A leucine near the end of the target's last helix lay among several side chains of the starting binder, making a greasy landmark in a site otherwise rich in charged residues. The target was a cobalamin ABC transporter substrate-binding protein from Polyangiaceae, possibly just one domain of it, and the binder was a 78-residue minibinder.

Target sequence: MLRALAPRMMPAAGAAPLRLALAALATVGPAGGCVADHERPAASVDSQAGLPPWEGRAREVFDDNIEPAAVGFSLDGPSPRSDPFLRERAQTGDVVARVRVNTVTVDSIGEQSTYHLGIQVGYPPLATPRAPDRAFELHIRPQSRAFGVAKAIDARLRGLTFIAFIRRFAGEAGEPEIHWHLSPDTAEVAAAVKEAVVLGELSAP

Starting binder: SLAKKDFSKETVREALEVLFEALYNTVKERGKDEERYRRELEELKRAFENLRESQGEKYPELNEDMDEFERELREAMQ

The predicted pose of the binder on its target:
């Protein structure tokens, strides 16, 4: 019975190949690259056409937060596979990928600070991108959920990697805005994201 | 719909591998939350059926792997 589970596609170890790094190899479709999309910027056509409002549940799903566990803080919470917010982020994000923080700058006006994280989207993405961008600037304002983490870690955010969920929304000033969430860059989170993406694709009407 | 998508064989194989891993991880958590276990298995079943109905006839060389997934899923649902 179990010998049928260890064909050439499985590790040579036999009966337990399904739980190993094969999921990491299966995470990446060759179509995950979106280099062709940069030739026609969407912003020049219609900056807000078809973008959802950032309201209600969307504010919880794309909540402008860095999970404290992603920067080494201890936290209680559900496992990635059982986290309904992770699933929704993975299934509805315009960009779902590993990212690296390349720059951290702080813009101070009066006593108010805003952190600007320049992030680079890693190849390959964890889900087929719905936006062509390979870089983003994330804003962390005093009212953002991530503010405490950003203030505590500050410049040490530079060089860190995360699994990012990014979505575009209709903005208040007539320009699109992004909202996001950063999770730990771990194999466990990546696997949960890939599972969520596949289930979403196979459940689409 | 899924019927209109042109999945490559490699894409179908990769989706099936993700389903195998998800099934394995669901089975590992058996006994901790029976309602969740049943719900996850039903979701995997629907996802697998959608994959097979939309793409299964395109790649008969994957039938053995799909039959194996279905067998393991049926065993887990007992």
């Amino acid at each position: 019975m179990l010998r049928a589970l260890a064909p050439r596609m499985m590790p040579a170890a036999g009966a337990a190949p399904l739980r190993l790094a094969l999921a990491a190899l299966a995470t990446v479709g060759p179509a995950g690259g979106c280099v062709a999309d940069h030739e026609r910027p969407a912003a020049s056509v219609d900056s807000q056409a078809g973008l959802p409002p950032w309201e209600g549940r969307a504010r919880e799903v794309f909540d402008d937060n860095i999970e404290p566990a992603a920067v080494g803080f201890s936290l209680d919470g559900p496992s990635p596979r059982s986290d309904p917010f992770l699933r929704e982020r993975a299934q509805t994000g315009d960009v779902v990928a590993r990212v690296r923080v390349n720059t951290v700058t702080v813009d101070s006006i009066g006593e108010q600070s805003t952190y600007h994280l320049g992030i680079q989207v890693g190849y390959p993405p964890l889900a087929t991108p719905r936006a062509p961008d390979r870089a983003f600037e994330l804003h962390i304002r005093p009212q953002s959920r991530a503010f405490g983490v950003a203030k505590a870690i500050d410049a040490r955010l530079r060089g860190l990697t995360f699994i990012a969920f990014i979505r575009r929304f209709a903005g208040e000033a007539g320009e699109p805005e992004i909202h996001w969430h950063l999770s730990p860059d771990t194999a466990e989170v990546a696997a949960a994201v890939k599972e969520a993406v596949v289930l979403g694709e196979l459940s689409a009407p | 719909s899924l019927a209109k998508k042109d999945f490559s064989k490699e894409t179908v194989r990769e989706a099936l591998e993700v389903l195998f891993e998800a099934l394995y991880n669901t089975v590992k958590e058996r006994g901790k939350d029976e309602e969740r276990y049943r719900r996850e298995l039903e979701e995997l079943k629907r996802a697998f059926e959608n994959l097979r109905e939309s793409q299964g006839e395109k790649y008969p060389e994957l039938n053995e792997d799909m039959d194996e997934f279905e067998r393991e899923l049926r065993e887990a649902m007992q």

That leucine, target L202, touched binder L2, L19, A47 and L51, and its backbone formed a hydrogen bond with binder N50. Elsewhere, the binder's first two helices met target R81, S82, R87, E195, V198 and L199, and the first also reached M9 in a target loop. All structures and binding effects here were computed, with nothing measured at the bench. Each variant carried mutations in the binder and was compared with the running best, initially the starting design.

## Variant 1: N25→Y

N25→Y, in the first helix, was predicted to be damaging. Tyrosine lay against target R81, as asparagine had, but the binder shifted: its E14 gained a salt bridge to target R19, while its E43 lost contact with target L199. The bulky ring may have been hard to accommodate beside the arginine.

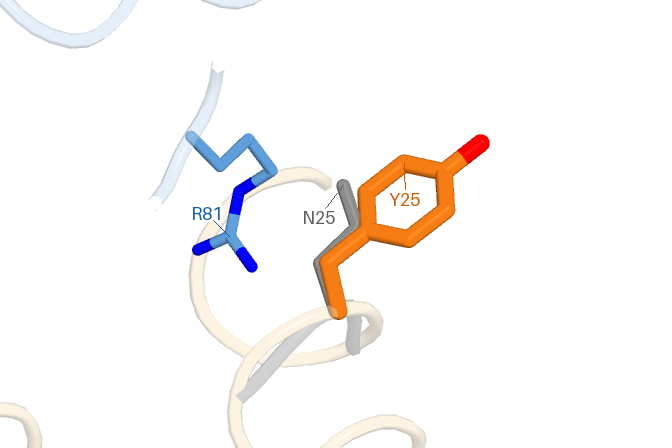
N25→Y beside target R81, with the old side chain in gray, the new one in orange and target residues in blue. Only one of the repeated predictions is pictured each time, with dashes for its possible hydrogen bonds; only those that persist from model to model count as bonds in the text.

## Variant 2: S1→V and Y24→F

Together, S1→V and Y24→F were predicted to be damaging. The terminal serine had only grazed target P205, whereas valine rested on target A204. In the first helix, phenylalanine reached target M10, where tyrosine had lacked a steady partner. The pose moved, and these added nonpolar contacts did not explain the setback.

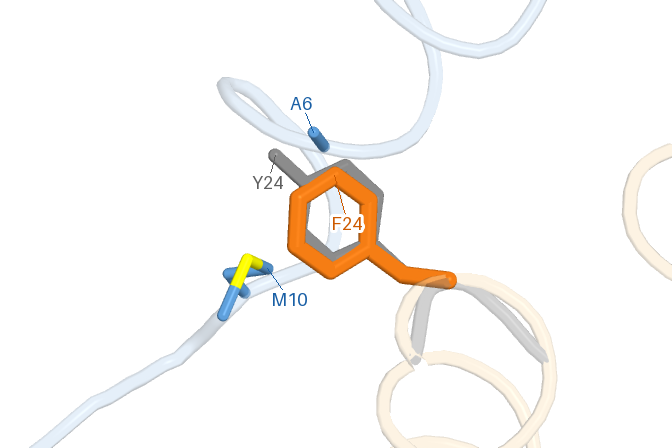
Y24→F with target A6 and M10.

## Variant 3: L51→I

The prediction for L51→I, in the second helix, was severely damaging. Leucine had nestled against target L202, but with isoleucine the complex could not be modelled reliably. The two are isomers, so the likely problem was shape: isoleucine branches next to the backbone, which changes its reach and suits a helix less well.

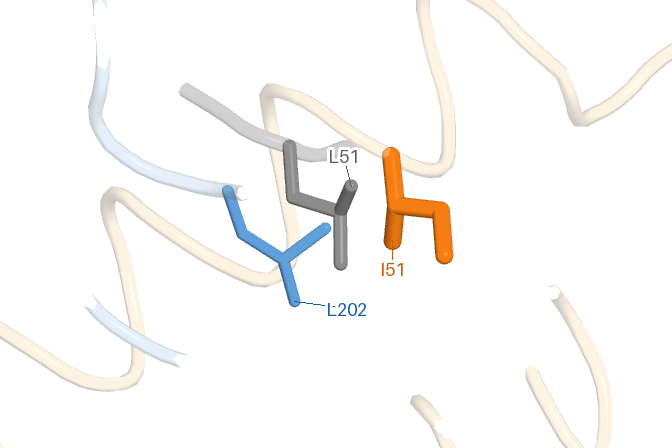
L51→I beside target L202.

## Variant 4: N25→A

N25→A was predicted to be advantageous and became part of the running best. Alanine kept the contact with target R81 in a shifted pose. Asparagine had made no hydrogen bond to that arginine, so trading its amide for a small, helix-favoring methyl group plausibly sacrificed little and eased the fit.

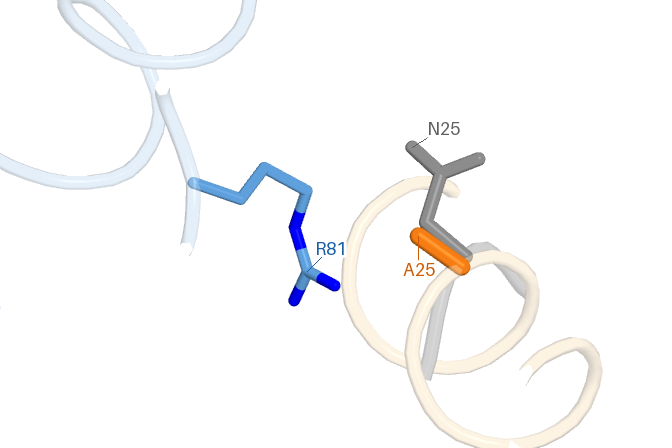
N25→A beside target R81.

## Variant 5: L44→A

Shortening a second-helix residue with L44→A was predicted to be highly damaging. Leucine had only brushed target L199, and alanine had no lasting target contact. So faint a contact hardly accounted for the loss, and leucine may also have supported the binder's own helix packing.

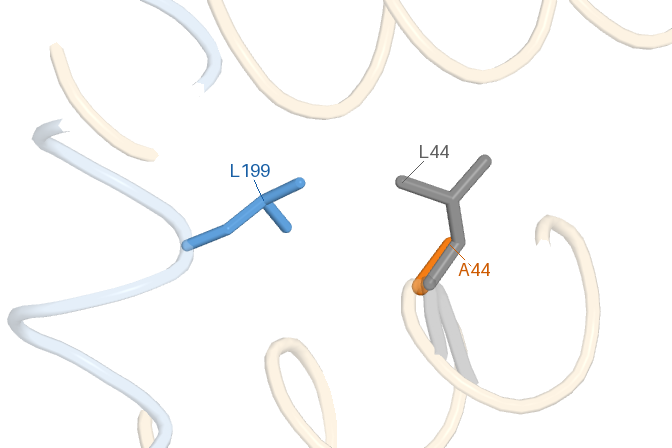
L44→A near target L199.

## Variant 6: A22→G

A22→G, in the first helix, was computed to be damaging. The backbone hydrogen bond to target R81 survived, but the packing against target E195 disappeared with the methyl group. Although the shifted pose brought binder F7 onto target L25, the missing methyl and glycine's flexibility probably mattered more.

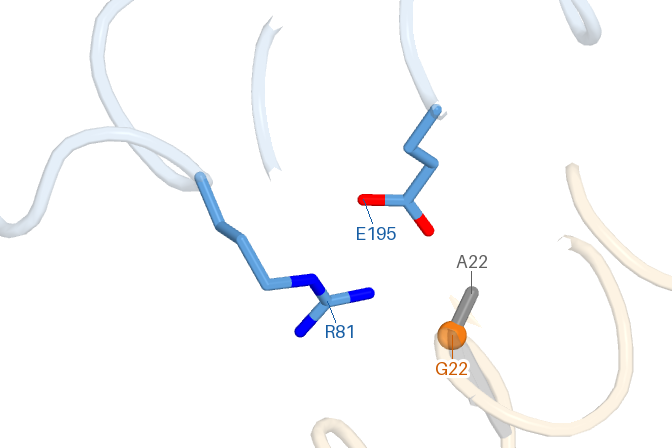
A22→G with target R81 and E195.

## Variant 7: A25→S

Adding a hydroxyl through A25→S was predicted to be damaging. Serine still touched target R81, in an altered pose, but gained no hydrogen bond to it. With asparagine and tyrosine also trailing alanine, this position seemed to prefer a side chain that was both small and nonpolar.

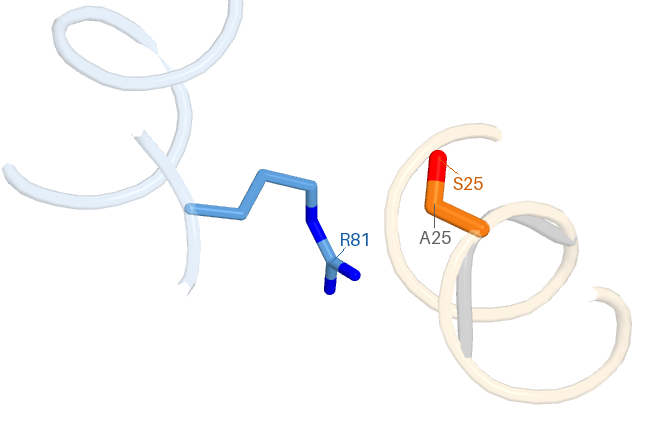
A25→S beside target R81.

## Variant 8: L44→F and E57→A

The pairing of L44→F and E57→A was predicted to be advantageous, and both joined A25 in the running best. As the pose adjusted, phenylalanine settled against target L199, which leucine had scarcely reached. Position 57, also in the second helix, had no steady target contact before or after. Fuller hydrophobic packing was the natural explanation, though neither mutation was tested alone.

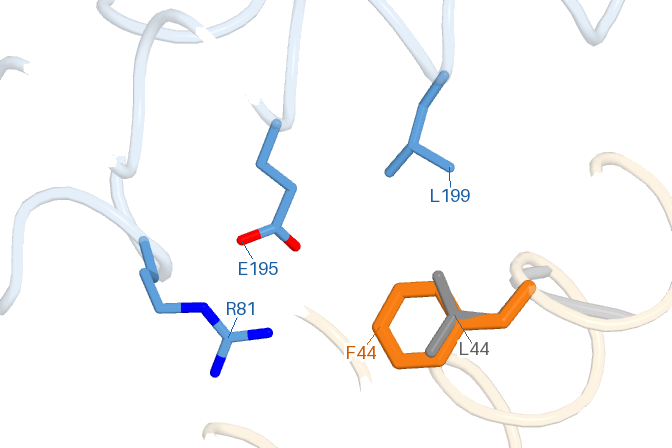
L44→F with target R81, E195 and L199.

## Variant 9: N50→S and E68→I

Combining N50→S with E68→I was predicted to be damaging. Serine preserved the second helix's hydrogen bond to the backbone of target L202, and position 68, in the third helix, stayed off the interface. The binder moved, however, and its V18 lost a contact with target K194 that the running best had made. Either mutation could have been responsible.

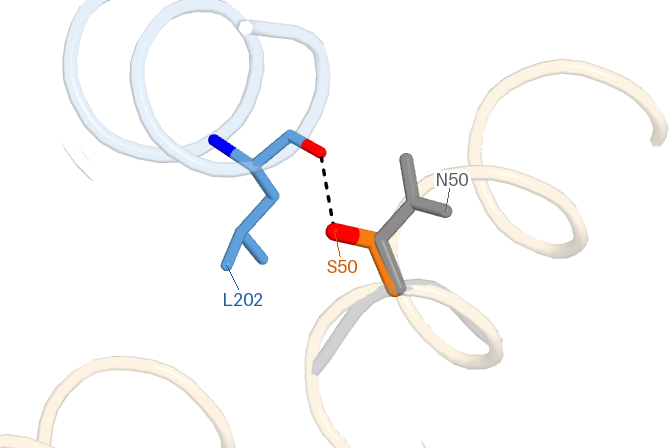
N50→S beside target L202.

## Variant 10: N50→S and E72→R

With N50→S and E72→R, the predicted effect was very damaging. Serine again bonded to the backbone of target L202 in a shifted pose, and neither residue at third-helix position 72 held a target contact. The steeper loss hinted that the charge reversal mattered, perhaps within the binder, but the contacts offered no explanation.

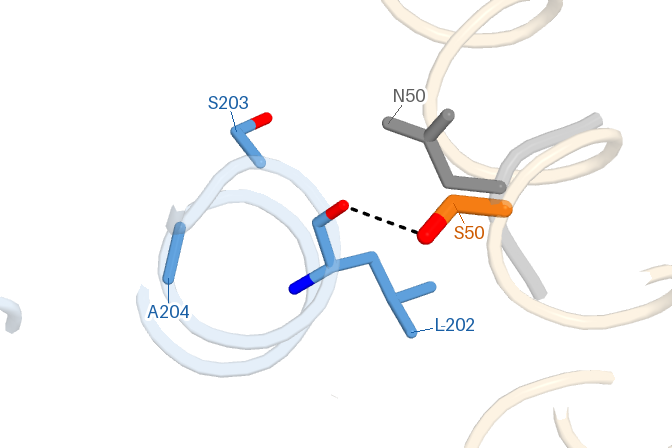
N50→S with target L202, S203 and A204.

## Variant 11: V18→I

V18→I, in the first helix, was predicted to be damaging. Both side chains lay against target K194, E195 and V198. Since the partners stayed the same while the pose changed, valine may already have filled the available space, leaving little room for another carbon.

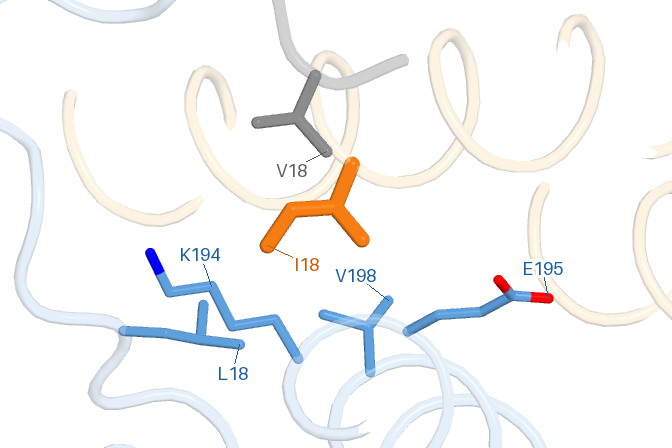
V18→I with target K194, E195 and V198.

## Variant 12: N50→Q

Lengthening an amide side chain with N50→Q was predicted to be damaging. Asparagine had hydrogen-bonded to the backbone of target L202, whereas glutamine merely leaned on that residue as the binder shifted. The extra methylene probably put the amide out of position for the bond.

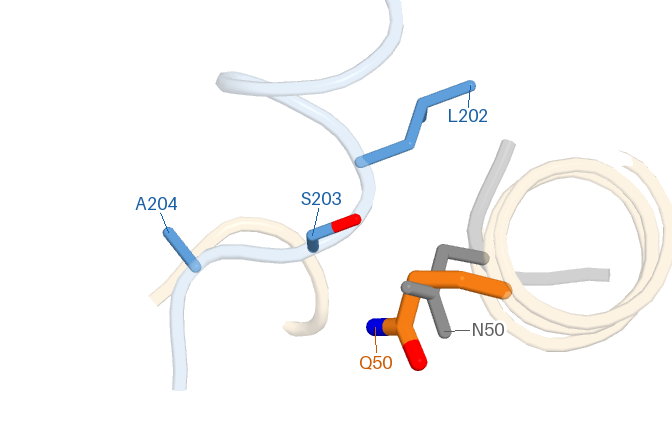
N50→Q with target L202, S203 and A204.

## Variant 13: F7→H and D65→K

F7→H with D65→K gave a damaging prediction. Phenylalanine, in the binder's opening loop, had lightly touched target L202, and aspartate, in the third helix, had rested on target M9. Both contacts vanished in the new pose. A more polar ring or a reversed charge could each have contributed.

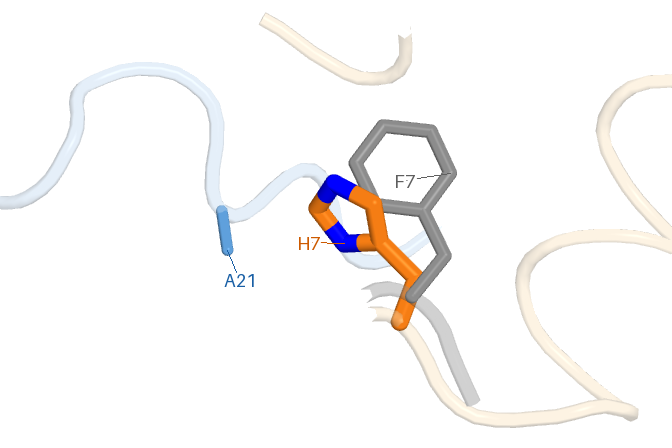
F7→H near target A21.

## Variant 14: D65→L

D65→L was predicted to be tolerated, with essentially no change, and was not carried forward. The pose shifted and leucine, like lysine, gave up the contact with target M9. That contact therefore looked dispensable, suggesting that the previous variant had suffered from the histidine or from lysine itself.

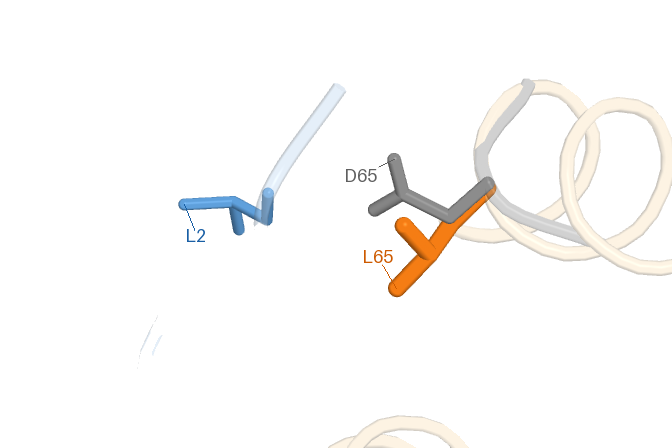
D65→L near target L2.

## Variant 15: L51→F

L51→F was predicted to be strongly damaging. Phenylalanine still met target L202, and the displaced binder even brought its L19 onto that residue. Taken with the isoleucine result, this implied that position 51 needed leucine's particular shape as well as its hydrophobicity.

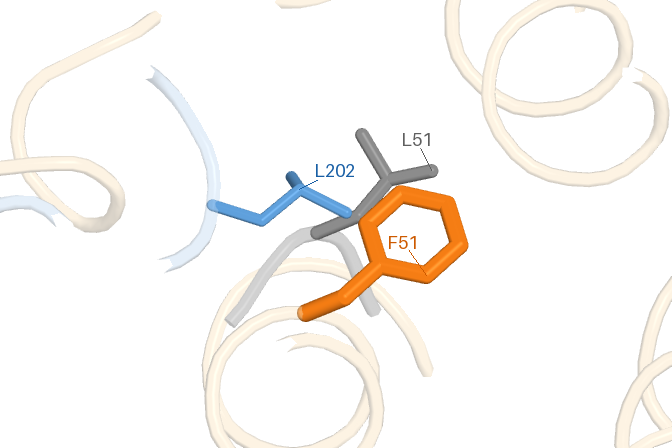
L51→F beside target L202.

## Variant 16: A47→W

For A47→W, in the second helix, the predicted effect was severely damaging. Alanine had sat directly against target L202, and tryptophan left no dependable pose. The large indole most likely could not fit where the two helices approached closely.

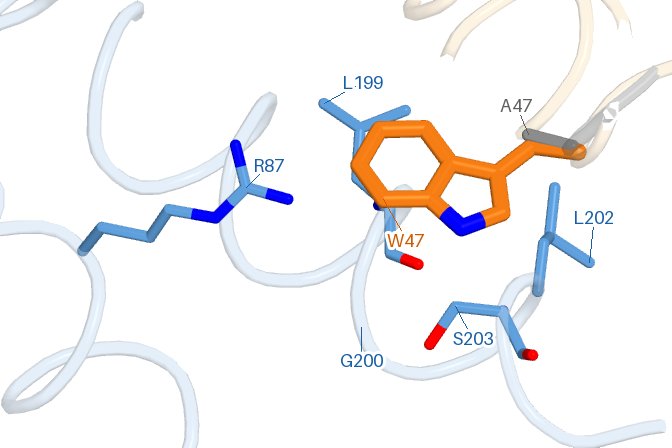
A47→W, laid onto the earlier pose, with target R87, L199, L202 and S203.

## Variant 17: E43→I

E43→I, also in the second helix, was predicted to be tolerated, and the running best stayed unchanged. Isoleucine kept the contact with target L199 but gave up the salt bridge to target R87. As the pose shifted, binder E40 also lost its salt bridge to target R81.

In exchange, binder R36 bonded to the backbone of target R81, binder T11 reached target L20, and binder L19 moved from target V198 to L202. These contacts may have offset the losses, since exposed salt bridges often contribute only modestly.

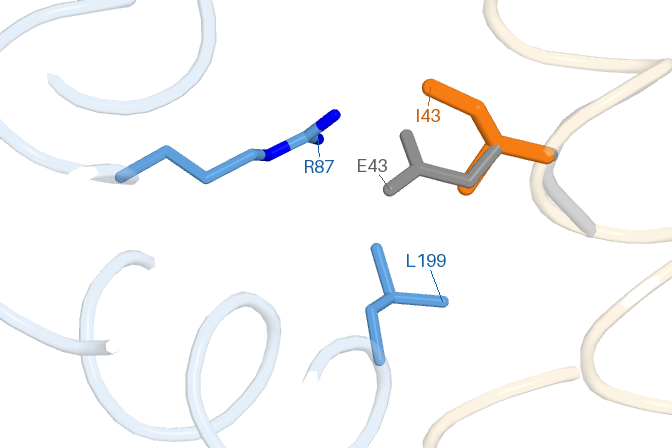
E43→I with target R87 and L199.

## Variant 18: V18→I and F44→W

V18→I together with F44→W was predicted to be highly damaging. Valine had contacted target K194, E195 and V198, and phenylalanine target L199, but the double mutant could not be placed with confidence. Because V18→I alone had done less harm, tryptophan probably added crowding, by itself or in concert with isoleucine.

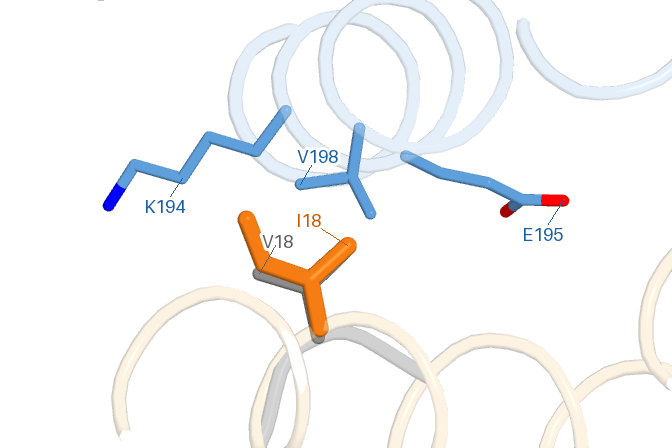
V18→I, laid onto the earlier pose, with target K194, E195 and V198.

## What the predictions favored

The overall best was variant 8, carrying N25→A, L44→F and E57→A. Its predicted binding was far better than the starting design's, with a confidently modelled interface.

Final binder: SLAKKDFSKETVREALEVLFEALYATVKERGKDEERYRRELEEFKRAFENLRESQGAKYPELNEDMDEFERELREAMQ

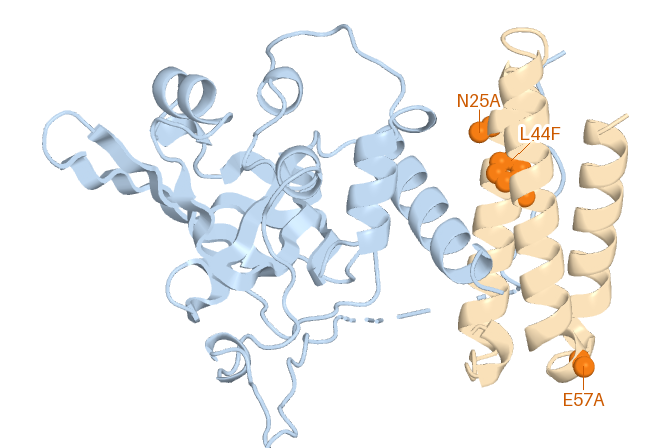
The final complex, with the target in pale blue, the binder in pale orange and the side chains that differ from the start as orange spheres.

The predictions favored a closely fitted, largely nonpolar surface along the target's last helix. Around target L202, that meant leucine at binder position 51, a small alanine at 47, and asparagine at 50 to bond with the backbone. Target L199 was best served by a sizeable hydrophobic residue at binder 44, with phenylalanine favored in the company of A57. Against target K194, E195 and V198, valine at binder 18 was enough.

Near target R81, the predictions preferred alanine at binder 22 and 25, alongside the polar contacts of binder T26, R36 and E40. The salt bridge from binder 43 and the contact from binder 65 appeared replaceable. The changes to avoid were extra bulk at 18, 25 or 47, isoleucine or phenylalanine at 51, a longer amide at 50, polar groups at 25, glycine at 22, and alanine or probably tryptophan at 44.